The target is a DUF3077 domain-containing protein from Pseudomonas.

Target sequence: MSKTPDPPVTAANIMATPYMPNAMFRVNPQTDTESLLANACESLASASVMLCDFAGMLEGPHRNTLLGIAQVVMLGELAVNQALEHVARLPSP

Starting minibinder: MKERLRRVIIRVLKALLQLFEILESLEDAEEKAILLAIIDQIFDAMAELYQKLKSDDDDDDPLDEEIAALIEEIKKKRAEAAAELAEEAES

Computed backbone of the complex, before any changes:
């Protein structure tokens, strides 16, 4: 069990997740749309998890509000995912 | 579908305004930095999605005015929060 980062992750480690488009490949407009939707979906999903974890670290009146906002973000992720599935079904031009 | 995505963007951006209210109430700089990083991640995703949606669709949509206003308001709050955190780190 050898991990470079510890199991509790800092904000810096979260921000260090790879988000690097391959500059050597020509960008396909159809692929860009699917990649952008997939990236947005992943960003919202991870953000809702981070909001829930952050709410758990706080004591006081903001905890329930943060959990409610995390739910809004999660519903946003689901809607983006529906758009991604719709685009992935469409035939290529 | 494009109208649905615009409505989703609006709901998420409005949720970011609520996160800024919470951010402003926090006293611990580390907690503020964590929350601001989460806000930045959500905002960047929504702004990129919206820019692509707008560039791919040449429709005039009344929701675009509301989205543009929310984006500008959030940009201002992001800049204010980042400046405040930088000042706190120096004190």
């Amino acid at each position: 069990m050898s991990k470079t980062p510890d199991p509790p992750v800092t904000a810096a480690n979260i921000m260090a997740t790879p988000y690097m488009p391959n500059a050597m490949f020509r960008v396909n407009p159809q692929t860009d749309t699917e990649s952008l939707l997939a990236n947005a979906c992943e960003s919202l999903a991870s953000a809702s998890v981070m909001l829930c974890d952050f709410a758990g670290m706080l004591e006081g009146p903001h905890r329930n509000t943060l959990l409610g906002i995390a739910q809004v973000v999660m519903l946003g992720e689901l809607a983006v995912n529906q758009a991604l599935e719709h685009v992935a079904r469409l035939p290529s031009p | 579908m494009k109208e649905r995505l615009r409505r989703v963007i609006i709901r998420v951006l409005k949720a970011l305004l609520q996160l800024f209210e919470i951010l402003e109430s926090l006293e611990d700089a580390e907690e503020k930095a964590i929350l601001l990083a989460i806000i930045d991640q959500i905002f960047d995703a929504m702004a990129e999605l919206y820019q692509k949606l707008k560039s791919d669709d040449d429709d005039d949509d009344p929701l675009d005015e509301e989205i543009a206003a929310l984006i500008e308001e959030i940009k201002k709050k992001r800049a204010e929060a980042a400046a405040e955190l930088a000042e706190e780190a120096e004190s």

All structures and binding effects here are computed, and would need experiments to confirm them.

Once R11->Y and E31->V are introduced, the binder is predicted to bind far more weakly than the starting design, which remains the best so far. In helix 1, Y11 rests on target V72, which arginine only grazed. In helix 2, V31 keeps glutamate's contact with target F54, but the binder's L26 loses that ring. More hydrophobic side chains evidently do not guarantee a better fit.

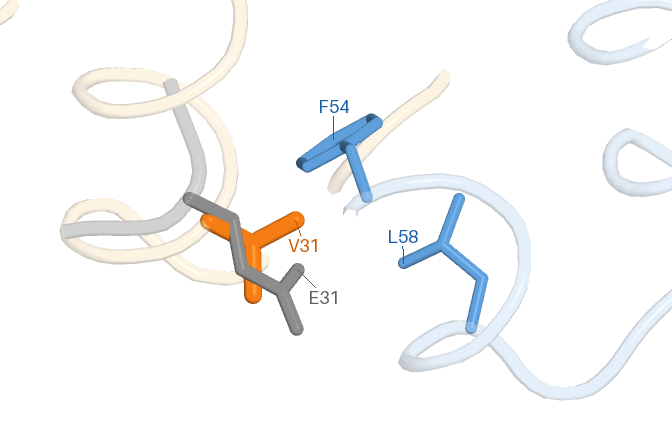
E31->V beside target F54 and L58, with the old side chain gray, the new one orange and target residues blue. In every panel, a dashed line is a polar contact in that particular model; only those that persist from model to model count as bonds in the text.

Per the model, A15->S, A45->T, K52->E and L63->D together probably boost affinity, and all are carried forward. Alanine at 45 touched only target A40; threonine also reaches L44 and S43, donating or accepting a hydrogen bond at the serine. E52 keeps lysine's contact with target L36 and hydrogen-bonds to T33. Position 15 shifts from target V72 to I69, while 63 stays off the interface. The new polar pairings plausibly help, though no mutation is tested alone.

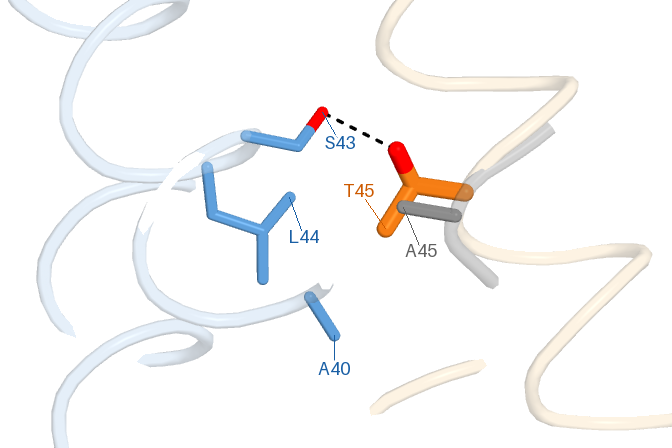
A45->T with target A40, S43 and L44.

L5->E and L35->I, applied to this new best design, yield a far looser binder in the prediction. L5 lay against target V80 and A83, whereas glutamate only brushes A83, and the binder's E52 loses its hydrogen bond. I35 still meets target F54. A likely cost is placing a charge against a nonpolar patch.

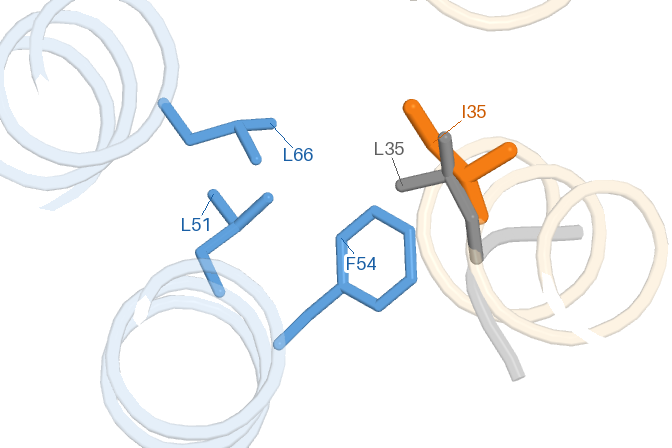
L35->I with target L51, F54 and L66.

The binder bearing M1->S, R4->E, E31->K and E90->A is expected to stick about as well as the best design so far, and is not kept. Position 1 lets go of target A83, and position 4 gives up its hydrogen bond to target Q82. K31 adds target L58 to F54, while 90 makes no contact either way. The lost contacts may matter little, or the gain may offset them.

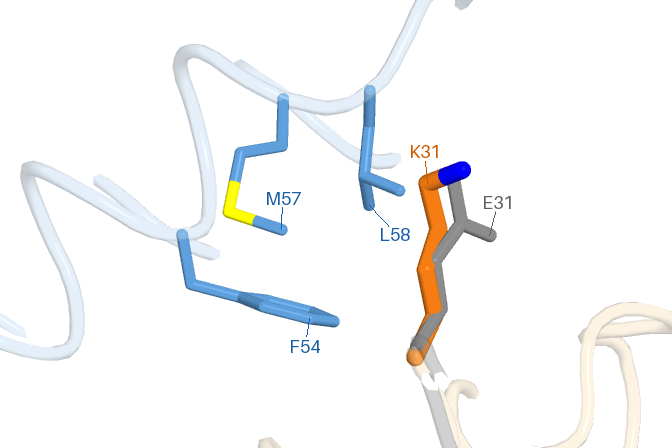
E31->K with target F54, M57 and L58.

Assessed with L19->Q, E31->L, T45->F and L49->V, the binder is predicted to fall far below the best design so far. The model cannot place it reliably, so its new contacts are unknown. Glutamine puts a polar group where leucine met target L51 and I69, and phenylalanine brings bulk where threonine hydrogen-bonded to target S43. Either could be disruptive, but the blame cannot be assigned.

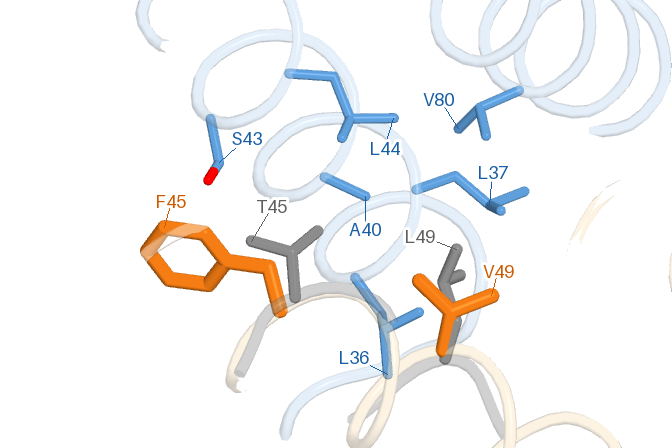
T45->F and L49->V, laid onto the earlier design's pose, with target L36, L37, A40, S43, L44 and V80.

With M1->I and L5->W in place, the binder does far worse than the best design so far in the model. I1 leaves target A83 and only skims H86. W5 finds no lasting contact where leucine covered target V80 and A83, and the binder's S15 and E52 also lose interactions. Tryptophan may be too large to settle here.

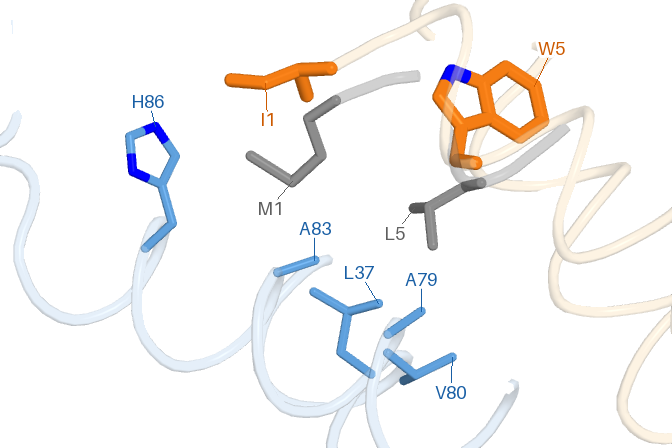
M1->I and L5->W with target L37, A79, V80, A83 and H86.

Once I22->T and E48->Q are introduced, predicted binding weakens. In helix 1, I22 spanned target H62, T65 and L66; the smaller, more polar threonine no longer reaches T65. In helix 2, Q48 has only a faint hold on target L36, where glutamate packed. Thinner packing at both sites could explain the decline.

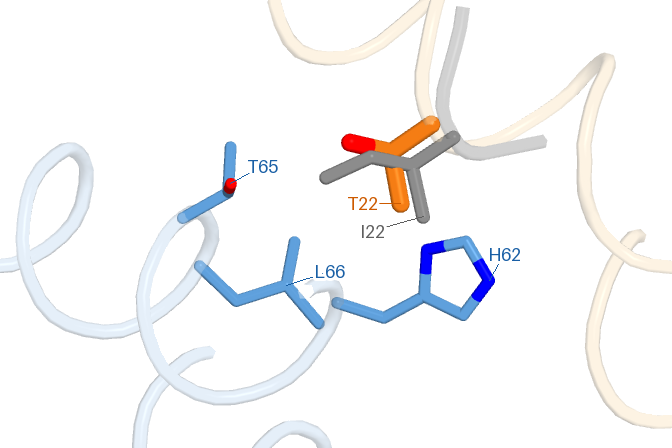
I22->T with target H62, T65 and L66.

Per the model, R4->K, Q18->F, E31->D and E52->D probably lower affinity. K4 preserves the hydrogen bond to target Q82, and D31 stays on target F54. F18, however, scarcely meets target I69, which glutamine lay against. D52 retains target L36 but loses the hydrogen bond to T33, presumably because aspartate is a carbon shorter. Keeping a charge need not keep an interaction.

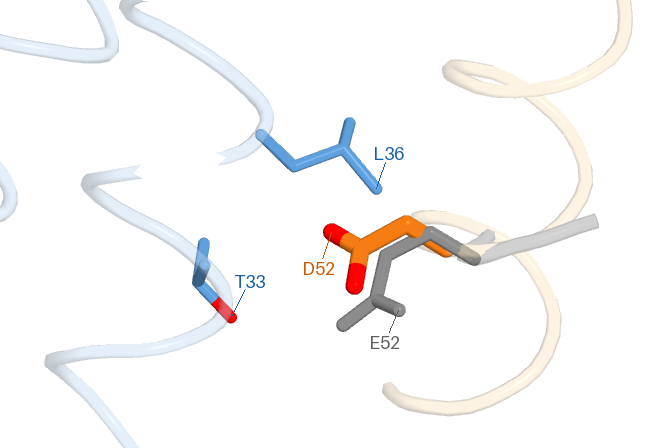
E52->D with target T33 and L36.

E31->H and L49->V, applied to the best design so far, yield a tighter predicted binder, and both are carried forward. H31 lies against target L58 as well as F54. L49 only grazed target L36, L37 and V80, while the smaller valine settles on V80. The binder's I42 gains target V73, and its L5 and V8 switch partners, suggesting that the helices seat differently. Valine was also in the earlier design that could not be placed, so its companion mutations probably caused that result.

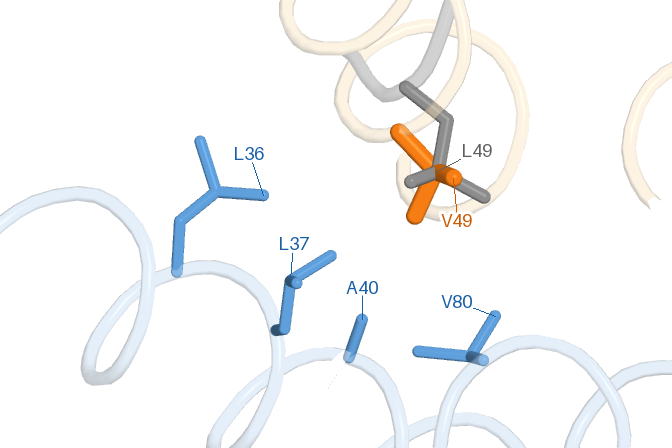
L49->V with target L36, L37, A40 and V80.

The binder bearing M1->Y and S15->F is computed to stick far worse than this new best design. Y1 extends from target H86 to A83 and V87, and F15 adds target V72 to I69. Yet the binder's V8 and I42 lose target L75 and V73. The rings may gain local contact by propping the rest of the interface apart.

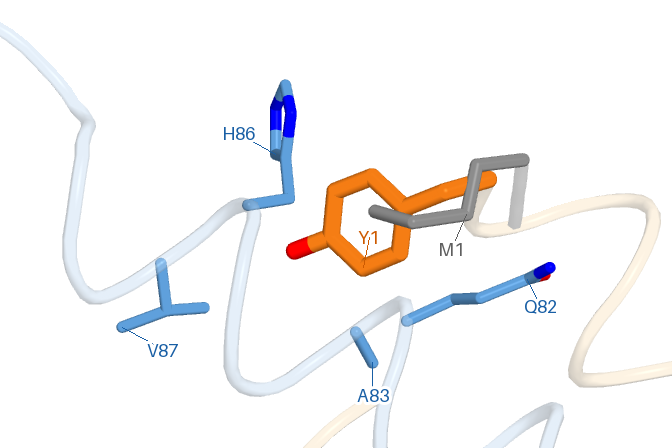
M1->Y with target Q82, A83, H86 and V87.

Assessed with I38->Y and E52->F, the binder is predicted to underperform the best design so far. In helix 2, Y38 adds target F54 to M50 and L51, but the binder's L19 loses L51, perhaps crowded out. F52 reaches target L37, yet has no polar group to maintain the hydrogen bond to T33.

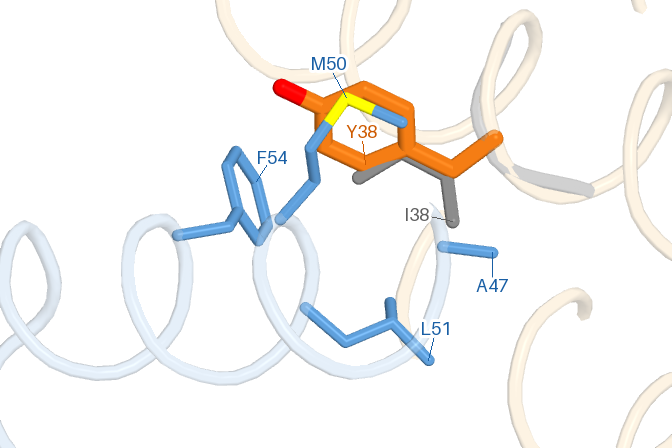
I38->Y with target A47, M50, L51 and F54.

With K2->M and S55->K in place, the binder outperforms the best design so far in the model, and both mutations are kept. Neither position, in helix 1 and helix 2 respectively, has a lasting target contact before or after. The binder's L53 newly meets target L37, but the contacts do not reveal how these mutations help.

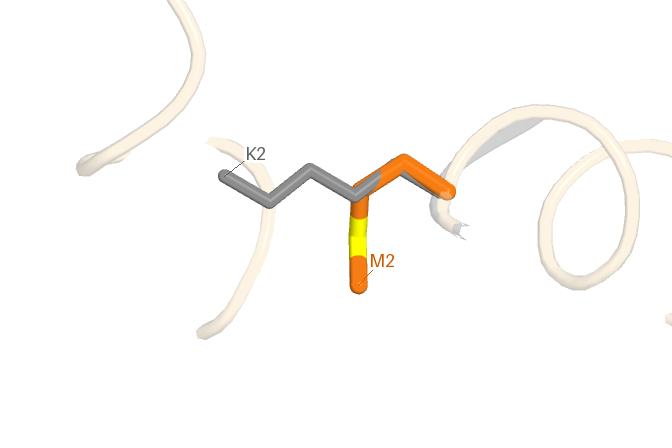
K2->M, with no target residue near enough to be drawn.

Once R4->M, L5->I, I38->M and E52->G are introduced, the binder is expected to be weaker than this new best design. M4 gains target Q82, position 5 moves from target A79 to A83, and M38 adds target F54. Glycine strips away the side chain that held target T33 and L36, and it tends to destabilize helices. The binder's Q18, I34 and I42 also lose contacts, so the losses seem to outweigh the gains.

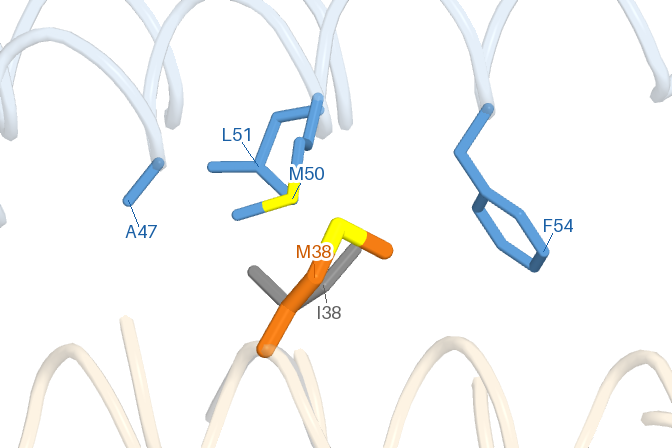
I38->M with target A47, M50, L51 and F54.

Per the model, R4->F, I34->F, Q41->F and I42->L probably reduce affinity. F4 finds target A79, while positions 34 and 42 keep their partners. In helix 2, Q41 hydrogen-bonded to target S46 and to both the side chain and backbone of S43. Phenylalanine replaces this with packing on target S43, A47 and M50, and the binder's T45 loses its hydrogen bond too. Leaving the serines unpaired is a plausible cost.

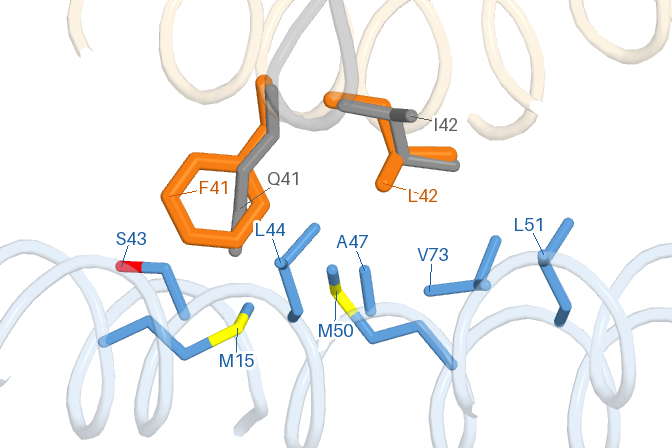
Q41->F and I42->L with target M15, S43, L44, A47, M50, L51 and V73.

H31->M and V49->I, applied to the best design so far, yield a looser binder in the prediction. M31 adds target M57, just as the binder's I34 loses it. I49 keeps target V80 but trades L37 for A40, and the binder's L53 and Q18 lose contacts. Even an extra methyl group at 49 might disturb the seating, though methionine could also be responsible.

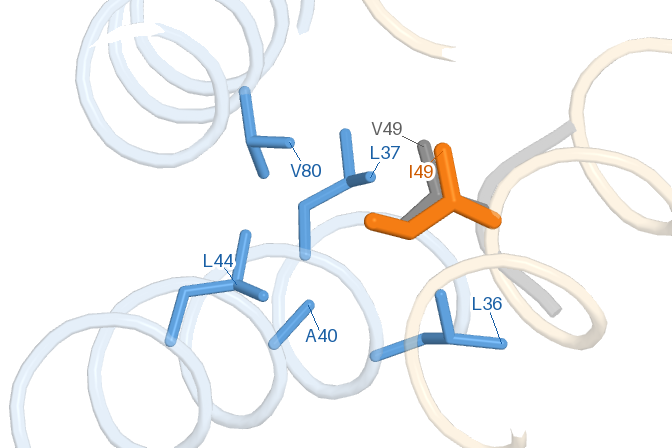
V49->I with target L36, L37, A40, L44 and V80.

The binder bearing E48->V and V49->W is predicted to stick far worse than the best design so far. V48 still touches target L36. W49 keeps target V80 but reaches toward A79, and both it and the binder's L53 end up off target L37. Together with the leucine and isoleucine designs, this suggests limited room at 49.

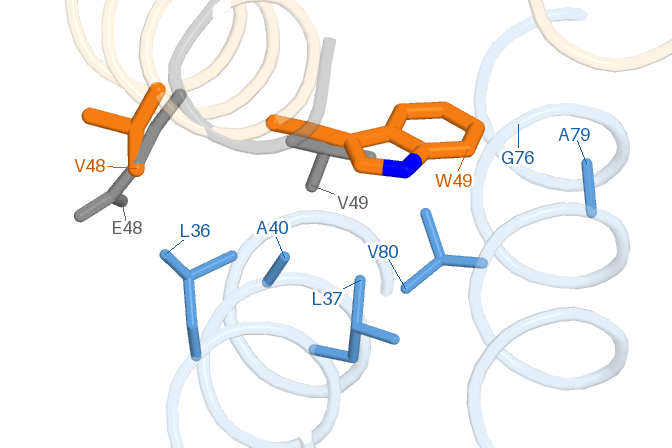
V49->W and E48->V with target L36, L37, A40, G76, A79 and V80.

Assessed with L35->I and T45->I, the binder trails the best design so far in predicted affinity. I35 remains on target F54. I45 covers target A40, S43 and L44 as threonine did, but lacks the hydroxyl that bonded to S43. The binder's Q41 also loses its bond to target S46, and Q18 and I42 lose packing. The hydroxyl may support the surrounding polar network, although I35 could share the blame.

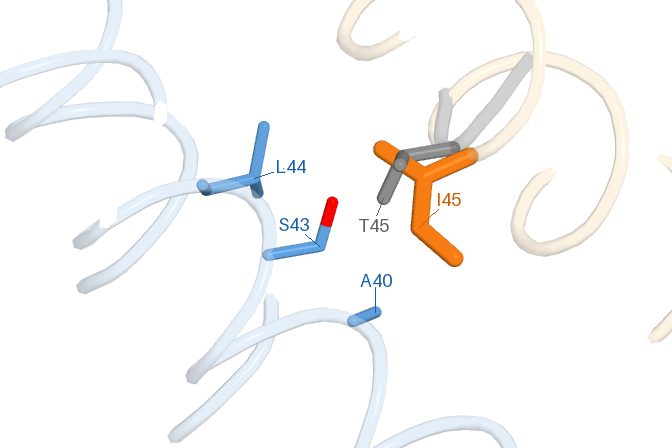
T45->I with target A40, S43 and L44.

With L26->I and I38->F in place, the binder is computed to underperform the best design so far. In the loop, I26 holds target F54 but no longer L58. F38 adds target F54, while the binder's Q18, L19 and I34 lose target I69, L51 and M57 respectively. As with tyrosine and methionine, a longer reach at 38 seems to come at its neighbors' expense.

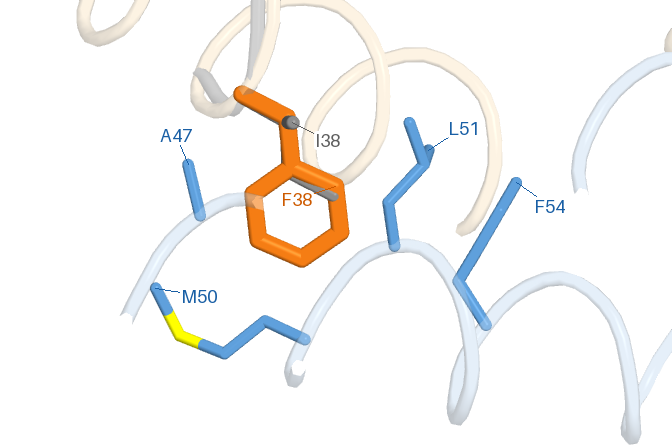
I38->F with target A47, M50, L51 and F54.

The best design overall carries K2->M, A15->S, E31->H, A45->T, L49->V, K52->E, S55->K and L63->D. It has a confidently modelled interface and is predicted to bind far better than the starting design.

Final sequence: MMERLRRVIIRVLKSLLQLFEILESLEDAEHKAILLAIIDQIFDTMAEVYQELKKDDDDDDPDDEEIAALIEEIKKKRAEAAAELAEEAES

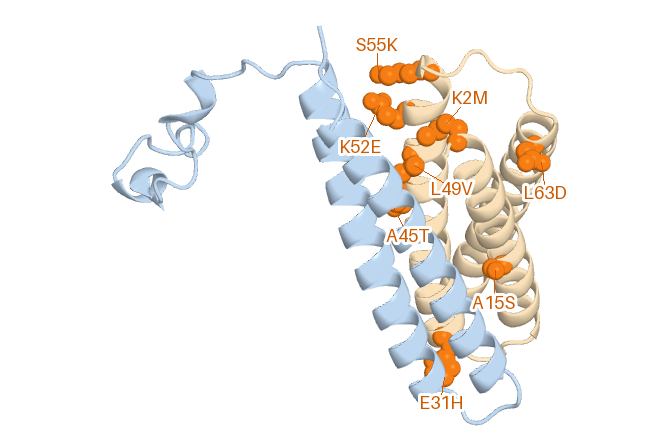
The whole final complex, with the target pale blue, the binder pale orange and side chains that differ from the start as orange spheres.

For this target, the predictions favor two helices presenting mostly modest nonpolar side chains, with polar groups at specific sites. In helix 1, they favor L5 near target A79, a small residue at 15, L19 on target L51 and I69, and I22 across target H62, T65 and L66. The binder's L26, H31, I34 and L35 surround target F54, with I38 on target M50 and L51, I42 on target A47 and V73, and a compact V49 between target L37 and V80. The favored polar partners are Q41 and T45 at target S43 and S46, and a glutamate at 52 long enough to reach target T33.

The predictions disfavor a charge at 5, aromatic bulk at 5, 15, 38 or 49, polar replacements at 19 or 22, and removal of the hydrogen-bonding groups at 41, 45 or 52. Because every design combines mutations, these preferences are inferences. Across them, added local contact often comes with losses elsewhere, so the predictions favor side chains that fit while leaving their neighbors in place.